The target is the heme-degrading monooxygenase HmoA from Actinomycetes: MTVFVTVAAKVKPGSGPGFEEAFAKVSATVKGTPGHVSDRLLRDGSDADRFVLLGTWESEEKFRAWEDAPVHREMTVPFREFWAGPVERTIYHLAVDGADAPGAGR

The starting binder is a nanobody: QVQLVESGGGLVRTGGSLRLSCAASGSISGGSATKWYRQAPGLQREWIATIGYSGKTEYASSVEGRFTGSRENEETVYLYLNNLEPEDTAVYYCEVWLHWDDETYWGQGTQVTVSS

Predicted structure:
């Protein structure tokens, strides 16, 4: 079952553009990983140093297999220099898709 | 700033059972893997179990079939020790690795003593 994975973090002051470049490198290496669907980098509208990495995976099992593998540590090295505090990862399962609700968008 | 606390150790007779817990006393939101280790007097620390977030558990051959791990939530895991023997006497430690931070935390350990 498809999952949405968020990784929320604050980066070092003024390092947002560099972090965006690091995300592009990591995203390129993650493509083709079994179960990976897509990812996006979101910048907080009120705090230029806060970001959410948003990933979509075919299943929680596929995401965790990648996250727990040694290759994950290697792929995500470009992020390490940017963290200014704790990183929070959360796995979300779709509870309701508003597009599928009766009467939605009508 | 994350602190891990093992608890549930104690003195039991051969054949007895204990439930150990590993609990965080701080924020550890996000992905982690929990491992259990033990260190008997005069020996090196030995891996005995892994409780993955994916629901997978793995055990060292020395404890497989007797020890069972489970995860209550992201902050707390259990290790059930059954059919204990004197050679299981050790300090038991949990280790948590935060995947995205790439940081590892250890608890202070809990003593398990198995008498004849």
């Amino acid at each position: 079952m498809t999952v949405f994975v968020t990784v929320a973090a604050k980066v070092k002051p003024g390092s947002g553009p560099g972090f965006e470049e690091a995300f592009a490198k990591v995203s390129a290496t993650v493509k083709g990983t079994p179960g990976h669907v897509s990812d996006r980098l979101l910048r907080d509208g009120s705090d230029a140093d806060r970001f959410v990495l948003l990933g979509t995976w075919e299943s929680e099992e596929k995401f965790r297999a990648w996250e727990d593998a040694p290759v994950h540590r290697e792929m995500t090295v470009p992020f390490r220099e940017f963290w200014a505090g704790p990183v929070e990862r959360t796995i979300y399962h779709l509870a309701v898709d508003g597009a599928d609700a009766p009467g939605a968008g009508r | 700033q994350v602190q891990l606390v093992e608890s549930g150790g104690g003195l039991v007779r051969t054949g007895g059972s204990l439930r150990l817990s590993c609990a965080a006393s701080g924020s550890i939101s996000g992905g982690s893997a929990t491992k259990w280790y033990r260190q008997a007097p005069g020996l090196q620390r030995e891996w005995i179990a892994t409780i993955g977030y994916s629901g997978k558990t793995e055990y060292a051959s020395s404890v497989e079939g007797r020890f069972t791990g489970s995860r209550e939530n992201e902050e707390t895991v259990y290790l059930y020790l059954n059919n204990l023997e004197p050679e299981d006497t050790a300090v038991y430690y949990c280790e948590v690795w935060l995947h995205w931070d790439d940081e590892t935390y250890w608890g202070q350990g809990t003593q398990v003593t198995v008498s004849s």

Numbering runs sequentially along each chain and follows no antibody scheme. All structures and binding effects here are model predictions, and experiments might show something different.

The site combines a largely helical stretch of the target, F63 to R80, with the following loop and strand and with V7. The binder's CDR3 sets W100 against target V7, F63, W66, H72, T76, F79, V87 and R89. Beside it, binder H99 hydrogen-bonds to target E67 and D68, binder D101 meets target V87, and binder D102 forms salt bridges with target R73 and R80. CDR1 lies against target E88, and CDR2 against target R64. Each candidate is built on the best design so far, the baseline, and compared with it.

Given G30P+G31D+W100S, the first candidate is expected to fall short of the baseline in binding. Serine cannot fill the space of the tryptophan, while the two glycines only graze the target. Lost packing is the likely cause, but the candidate cannot be placed reliably, and the CDR1 changes may contribute.

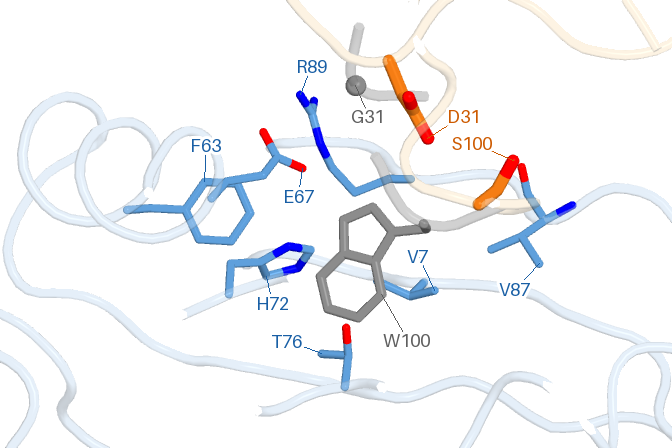
W100S and G31D laid onto the baseline pose near target F63, H72 and V87, with old side chains gray, new ones orange and target residues blue. Each close-up shows one of several predicted models, with close polar atoms joined by dashes; only those that persist from model to model count as bonds in the text.

G30S+H99F+D101S leaves the nanobody a weaker predicted binder. F99 still rests against target E67 and D68, but its ring has no nitrogen to make histidine's hydrogen bonds. S101 gives up the bond to the target V87 backbone, and position 30 stays marginal. Either polar loss could explain the decline.

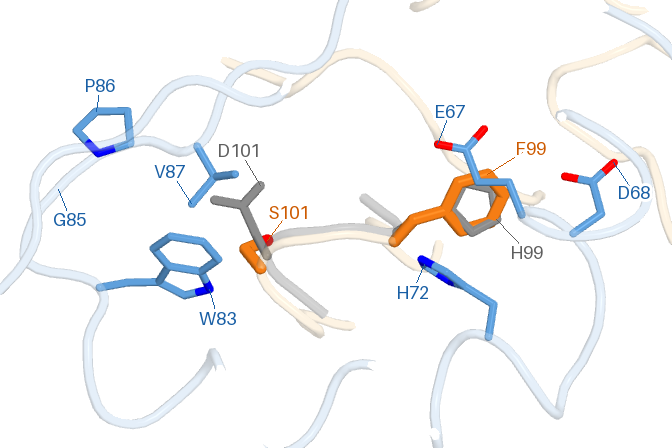
H99F and D101S with target E67, D68, W83 and V87.

The computed affinity of S29K+H99Y comes out behind the baseline. Larger side chains replace a serine lying against target E88 and a histidine bonded to target E67 and D68. No dependable pose emerges, so their new contacts are unknown.

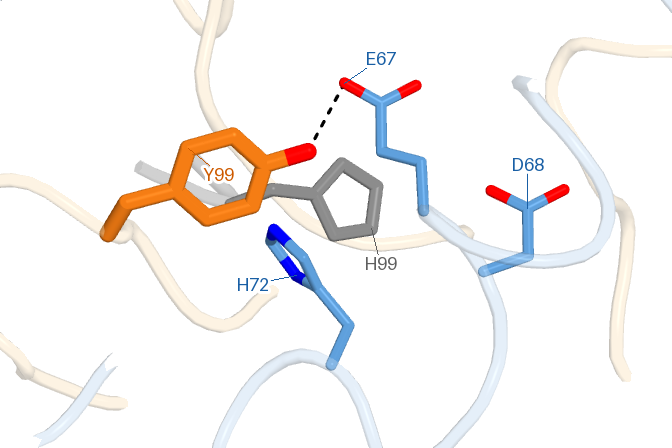
H99Y beside target E67, D68 and H72.

For Y53A+W100F, the predicted effect on binding is strongly unfavorable. Alanine removes the ring that meets target R64. Phenylalanine keeps position 100 aromatic, but is smaller and lacks the indole NH available to bond with target E67. Aromatic character alone may be insufficient, although the pose is uncertain and neither change is isolated.

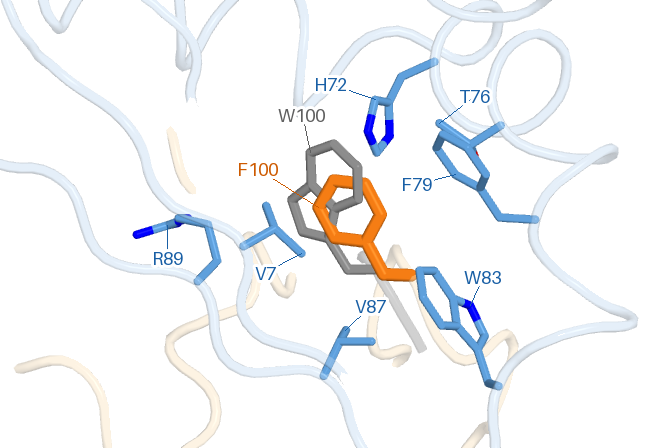
W100F among target V7, H72, T76, F79 and W83.

With Y53S+S54T, the candidate is expected to surpass the baseline. Where tyrosine simply leaned on target R64, S53 bonds through its backbone to target R64 and D68 and through its hydroxyl to D68. T54 keeps the packing against R64. Elsewhere, binder S29 gains a backbone-to-backbone hydrogen bond with target R89, and binder framework residue E74 a salt bridge with target R64. The smaller residue at 53 may let the loop settle closer. Both substitutions carry forward.

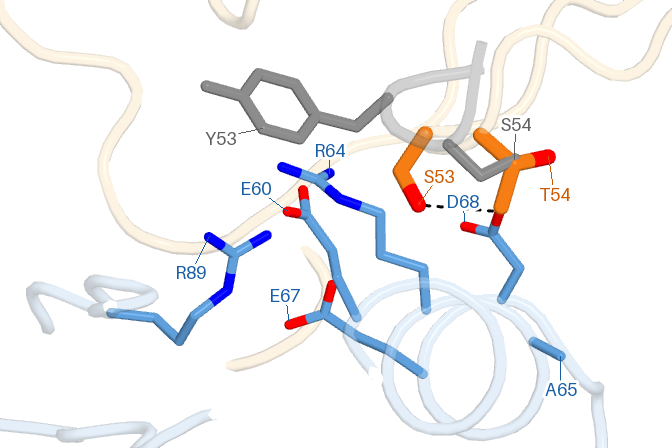
Y53S and S54T near target R64, E67 and D68.

G31D+S53K+D101K makes the nanobody a far weaker binder in the prediction. It removes the hydroxyl bonded to target D68, reverses the charge beside target V87, and adds an acid near target E67. Any of these could hurt, and there is no reliable pose to distinguish them.

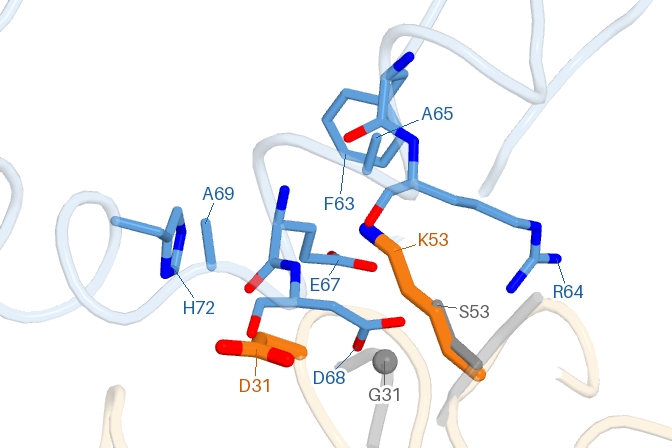
S53K and G31D laid onto the baseline pose near target R64, E67 and D68.

Set against the baseline, S29N+G31Q comes out behind in modelled affinity. N29 loses the serine's packing on target E88 and its backbone bond to target R89, while Q31 adds no firm contact. Notice that a side-chain change can cost a bond made entirely by main-chain atoms, presumably by shifting the loop.

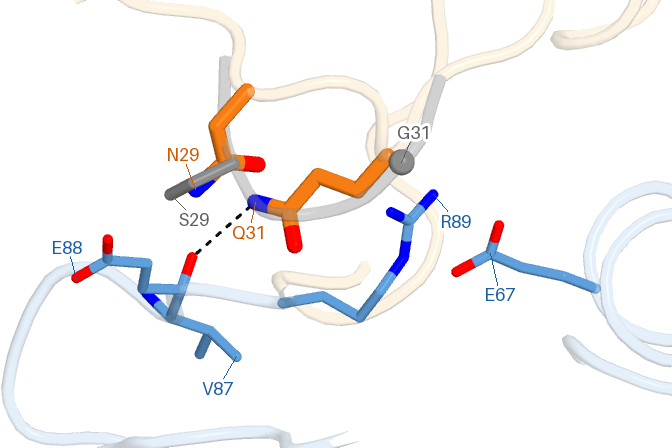
S29N and G31Q with target E67, E88 and R89.

The computed verdict on G31F+D101Y is unfavorable. Y101 retains the packing and hydrogen bond at target V87, and F31 only brushes target R89. The visible loss lies elsewhere, in the backbone bond from binder S29 to target R89, which suggests that the added bulk displaces CDR1.

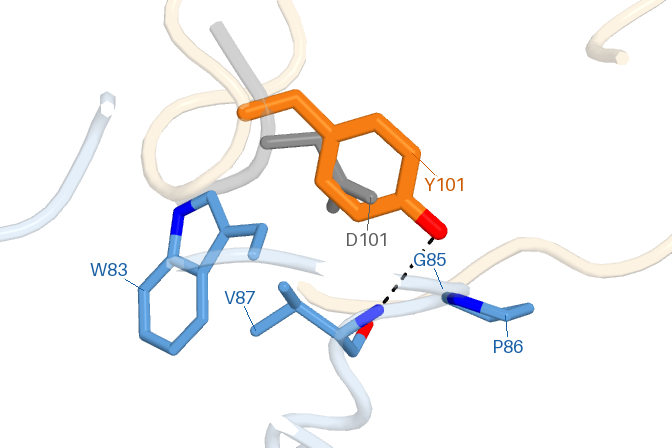
D101Y beside target W83, P86 and V87.

Given G52Y+W97Y+D101E, binding is expected to exceed that of the baseline. Y52 packs against target D68, which glycine scarcely reached, and binder T54 gains a backbone bond to the same residue. E101 preserves the contacts with target V87. Y97 largely withdraws from target R73, while binder D102 gains packing there. Fuller engagement of D68 plausibly helps, though the credit cannot be divided. All three substitutions enter the baseline.

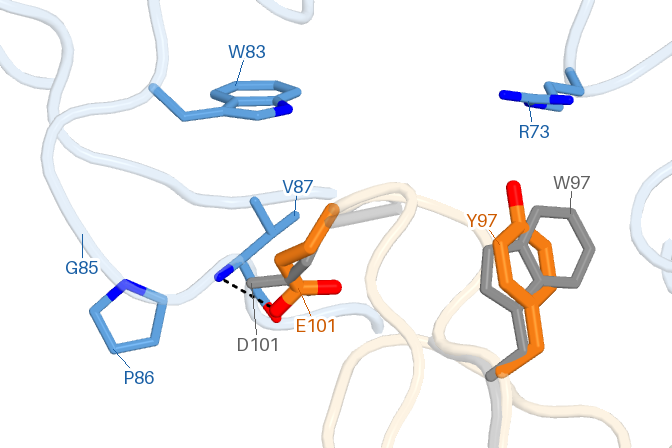
D101E and W97Y with target R73, W83 and V87.

Y52G+S53Y+T104S yields a weaker predicted binder. Positions 52 and 53 both let go of target D68, with Y53 turning to target R64 instead. Binder S29 and E74 also lose their links to target R89. Position 104 has no steady contact before or after, so the CDR2 changes are the likelier cause.

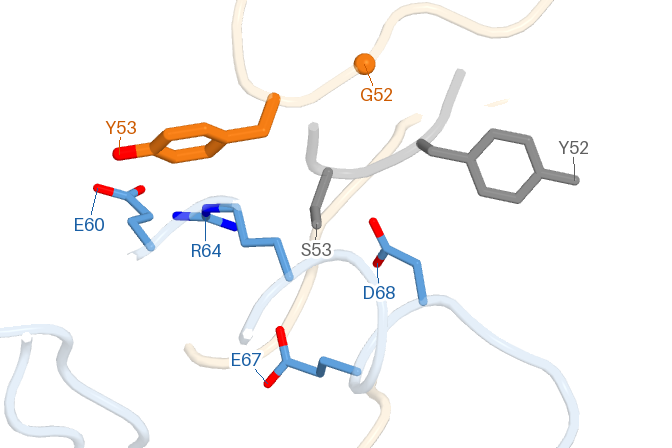
S53Y and Y52G near target R64, E67 and D68.

The modelled affinity of G30D+E101G trails the baseline. D30 gains salt bridges with target R64 and R89, and G101 trades the contacts at target V87 for a backbone bond to target R80. Meanwhile, binder S29 loses its hold on target E88 and R89, and binder S53 its backbone bond to target D68. The new charge pairs apparently do not repay these losses.

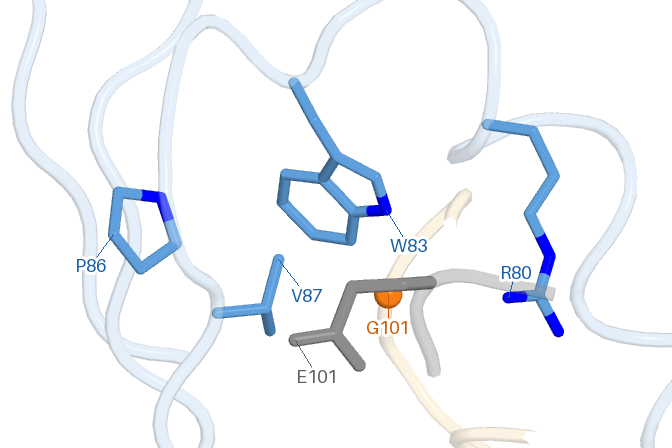
E101G with target R80, W83 and V87.

For S29D+S53R+Y97I, the prediction is unfavorable. Each new residue finds a partner: D29 pairs with target R64 and R89, R53 pairs with target D68, and I97 rests on target R73. However, the backbone bonds from binder positions 29, 53 and 54 disappear, and binder Y52 moves from target D68 to P70. Matching charges seems to be worth less here than the close fit it replaces.

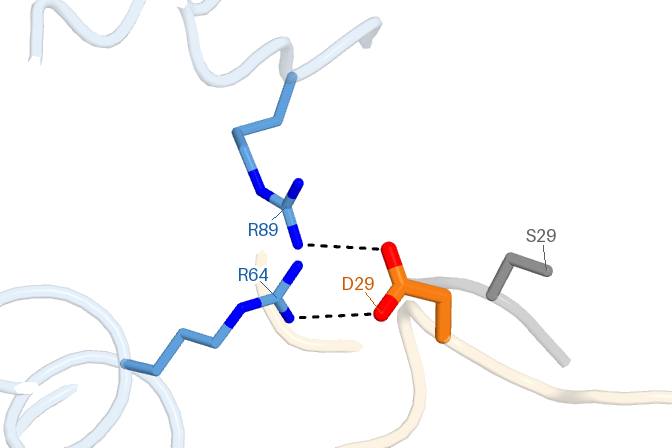
S29D with target R64 and R89, the old binder laid onto the new pose.

With I28T+S29R+S53G, the candidate is expected to bind better than the baseline. R29 keeps the backbone bond to target R89, though not the packing on E88, and T28 comes within light reach of target P86 and V87. G53 sacrifices the hydroxyl bond, but its backbone now engages target R64 as well as D68. Glycine may ease the fit, yet these modest differences do not fully explain the gain. This becomes the baseline.

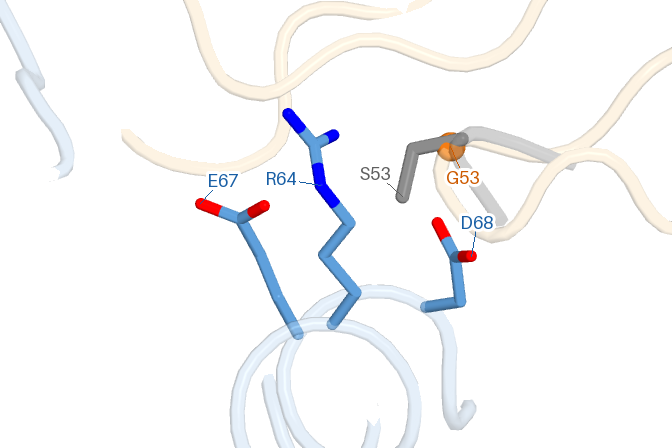
S53G beside target R64, E67 and D68.

Y97D+W100Q leaves the nanobody a far weaker predicted binder, with no trustworthy pose. Y97 had little contact to lose, whereas W100 had the broadest packing of any binder residue. Flexible, polar glutamine is probably a poor match for that largely hydrophobic pocket, although the new charge at 97 may share the blame.

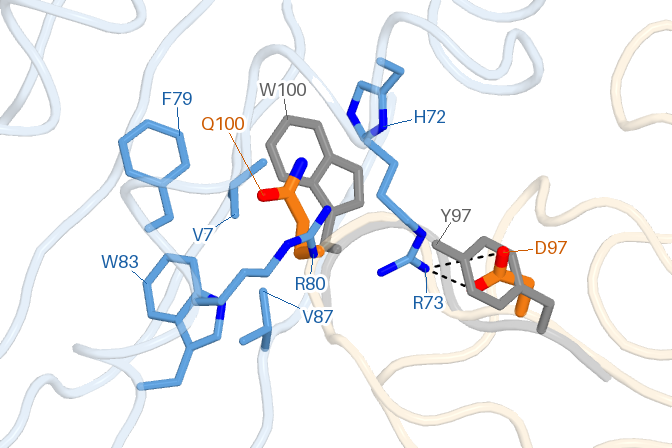
W100Q and Y97D among target V7, H72, R73 and F79.

In computed affinity, R29S+H99Y+D102I comes out behind. Y99 retains bonds to target D68 and R80 but loses the one to the E67 backbone. I102 still touches target R80, but cannot form the aspartate's salt bridges with R73 and R80. Binder positions 29 and 74 lose their bonds to target R89, and binder G53 its bond to target R64, so the cost may be spread across the interface.

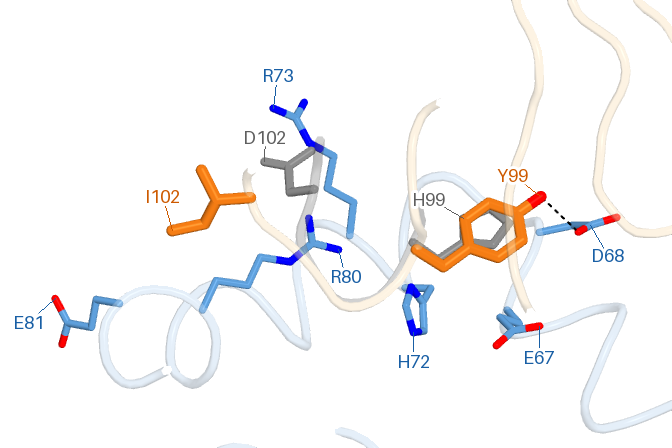
H99Y and D102I with target E67, D68, R73, R80 and E81.

The predicted effect of G53S+H99Y+D102I is unfavorable. Y99 and I102 lose the same bonds as before. S53 reaches target D68 through its hydroxyl but lacks glycine's backbone bonds, and binder E74 parts from target R64 and R89. Two declines sharing H99Y+D102I point toward that pair, without showing which member matters more.

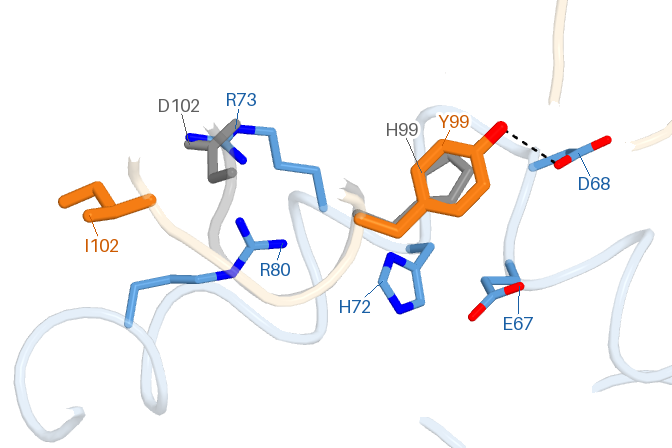
H99Y and D102I with target E67, D68, H72, R73 and R80.

The best design overall carries I28T+S29R+G52Y+Y53G+S54T+W97Y+D101E and is predicted to bind far better than the start, with moderate confidence in its modelled interface. Its sequence is: QVQLVESGGGLVRTGGSLRLSCAASGSTRGGSATKWYRQAPGLQREWIATIYGTGKTEYASSVEGRFTGSRENEETVYLYLNNLEPEDTAVYYCEVYLHWEDETYWGQGTQVTVSS

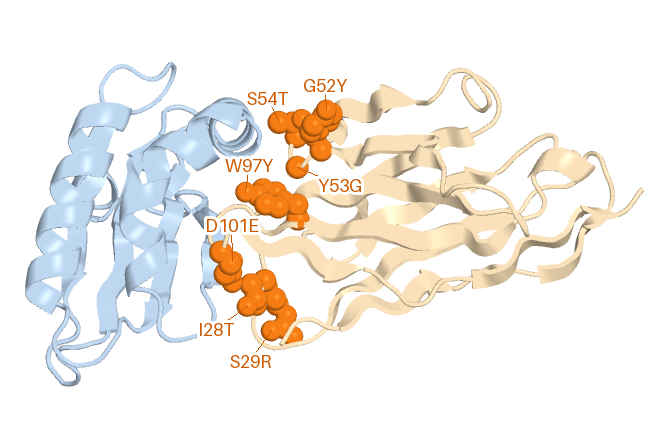
The whole final complex, with the target pale blue, the binder pale orange and side chains that differ from the start as orange spheres.

Against this target, the predictions favor a CDR3 with tryptophan at 100, filling the pocket around target F63, W66 and F79. Beside it, they favor histidine at 99 for target E67 and D68, an acid at 101 against target V87, and aspartate at 102 between target R73 and R80. In CDR2, they favor tyrosine at 52, glycine or serine at 53 and threonine at 54, an arrangement that brings the backbone to target R64 and D68. Binder position 29 can be serine or arginine, apparently so long as its backbone meets target R89, and framework E74 supplies an acid for target R64 and R89.

Because substitutions always come in groups, these preferences remain inferences. The predictions argue against replacing binder W100, putting phenylalanine or tyrosine at 99, removing the acids at 101 and 102, enlarging positions 30, 31 or 53, and gaining salt bridges at the expense of backbone hydrogen bonds.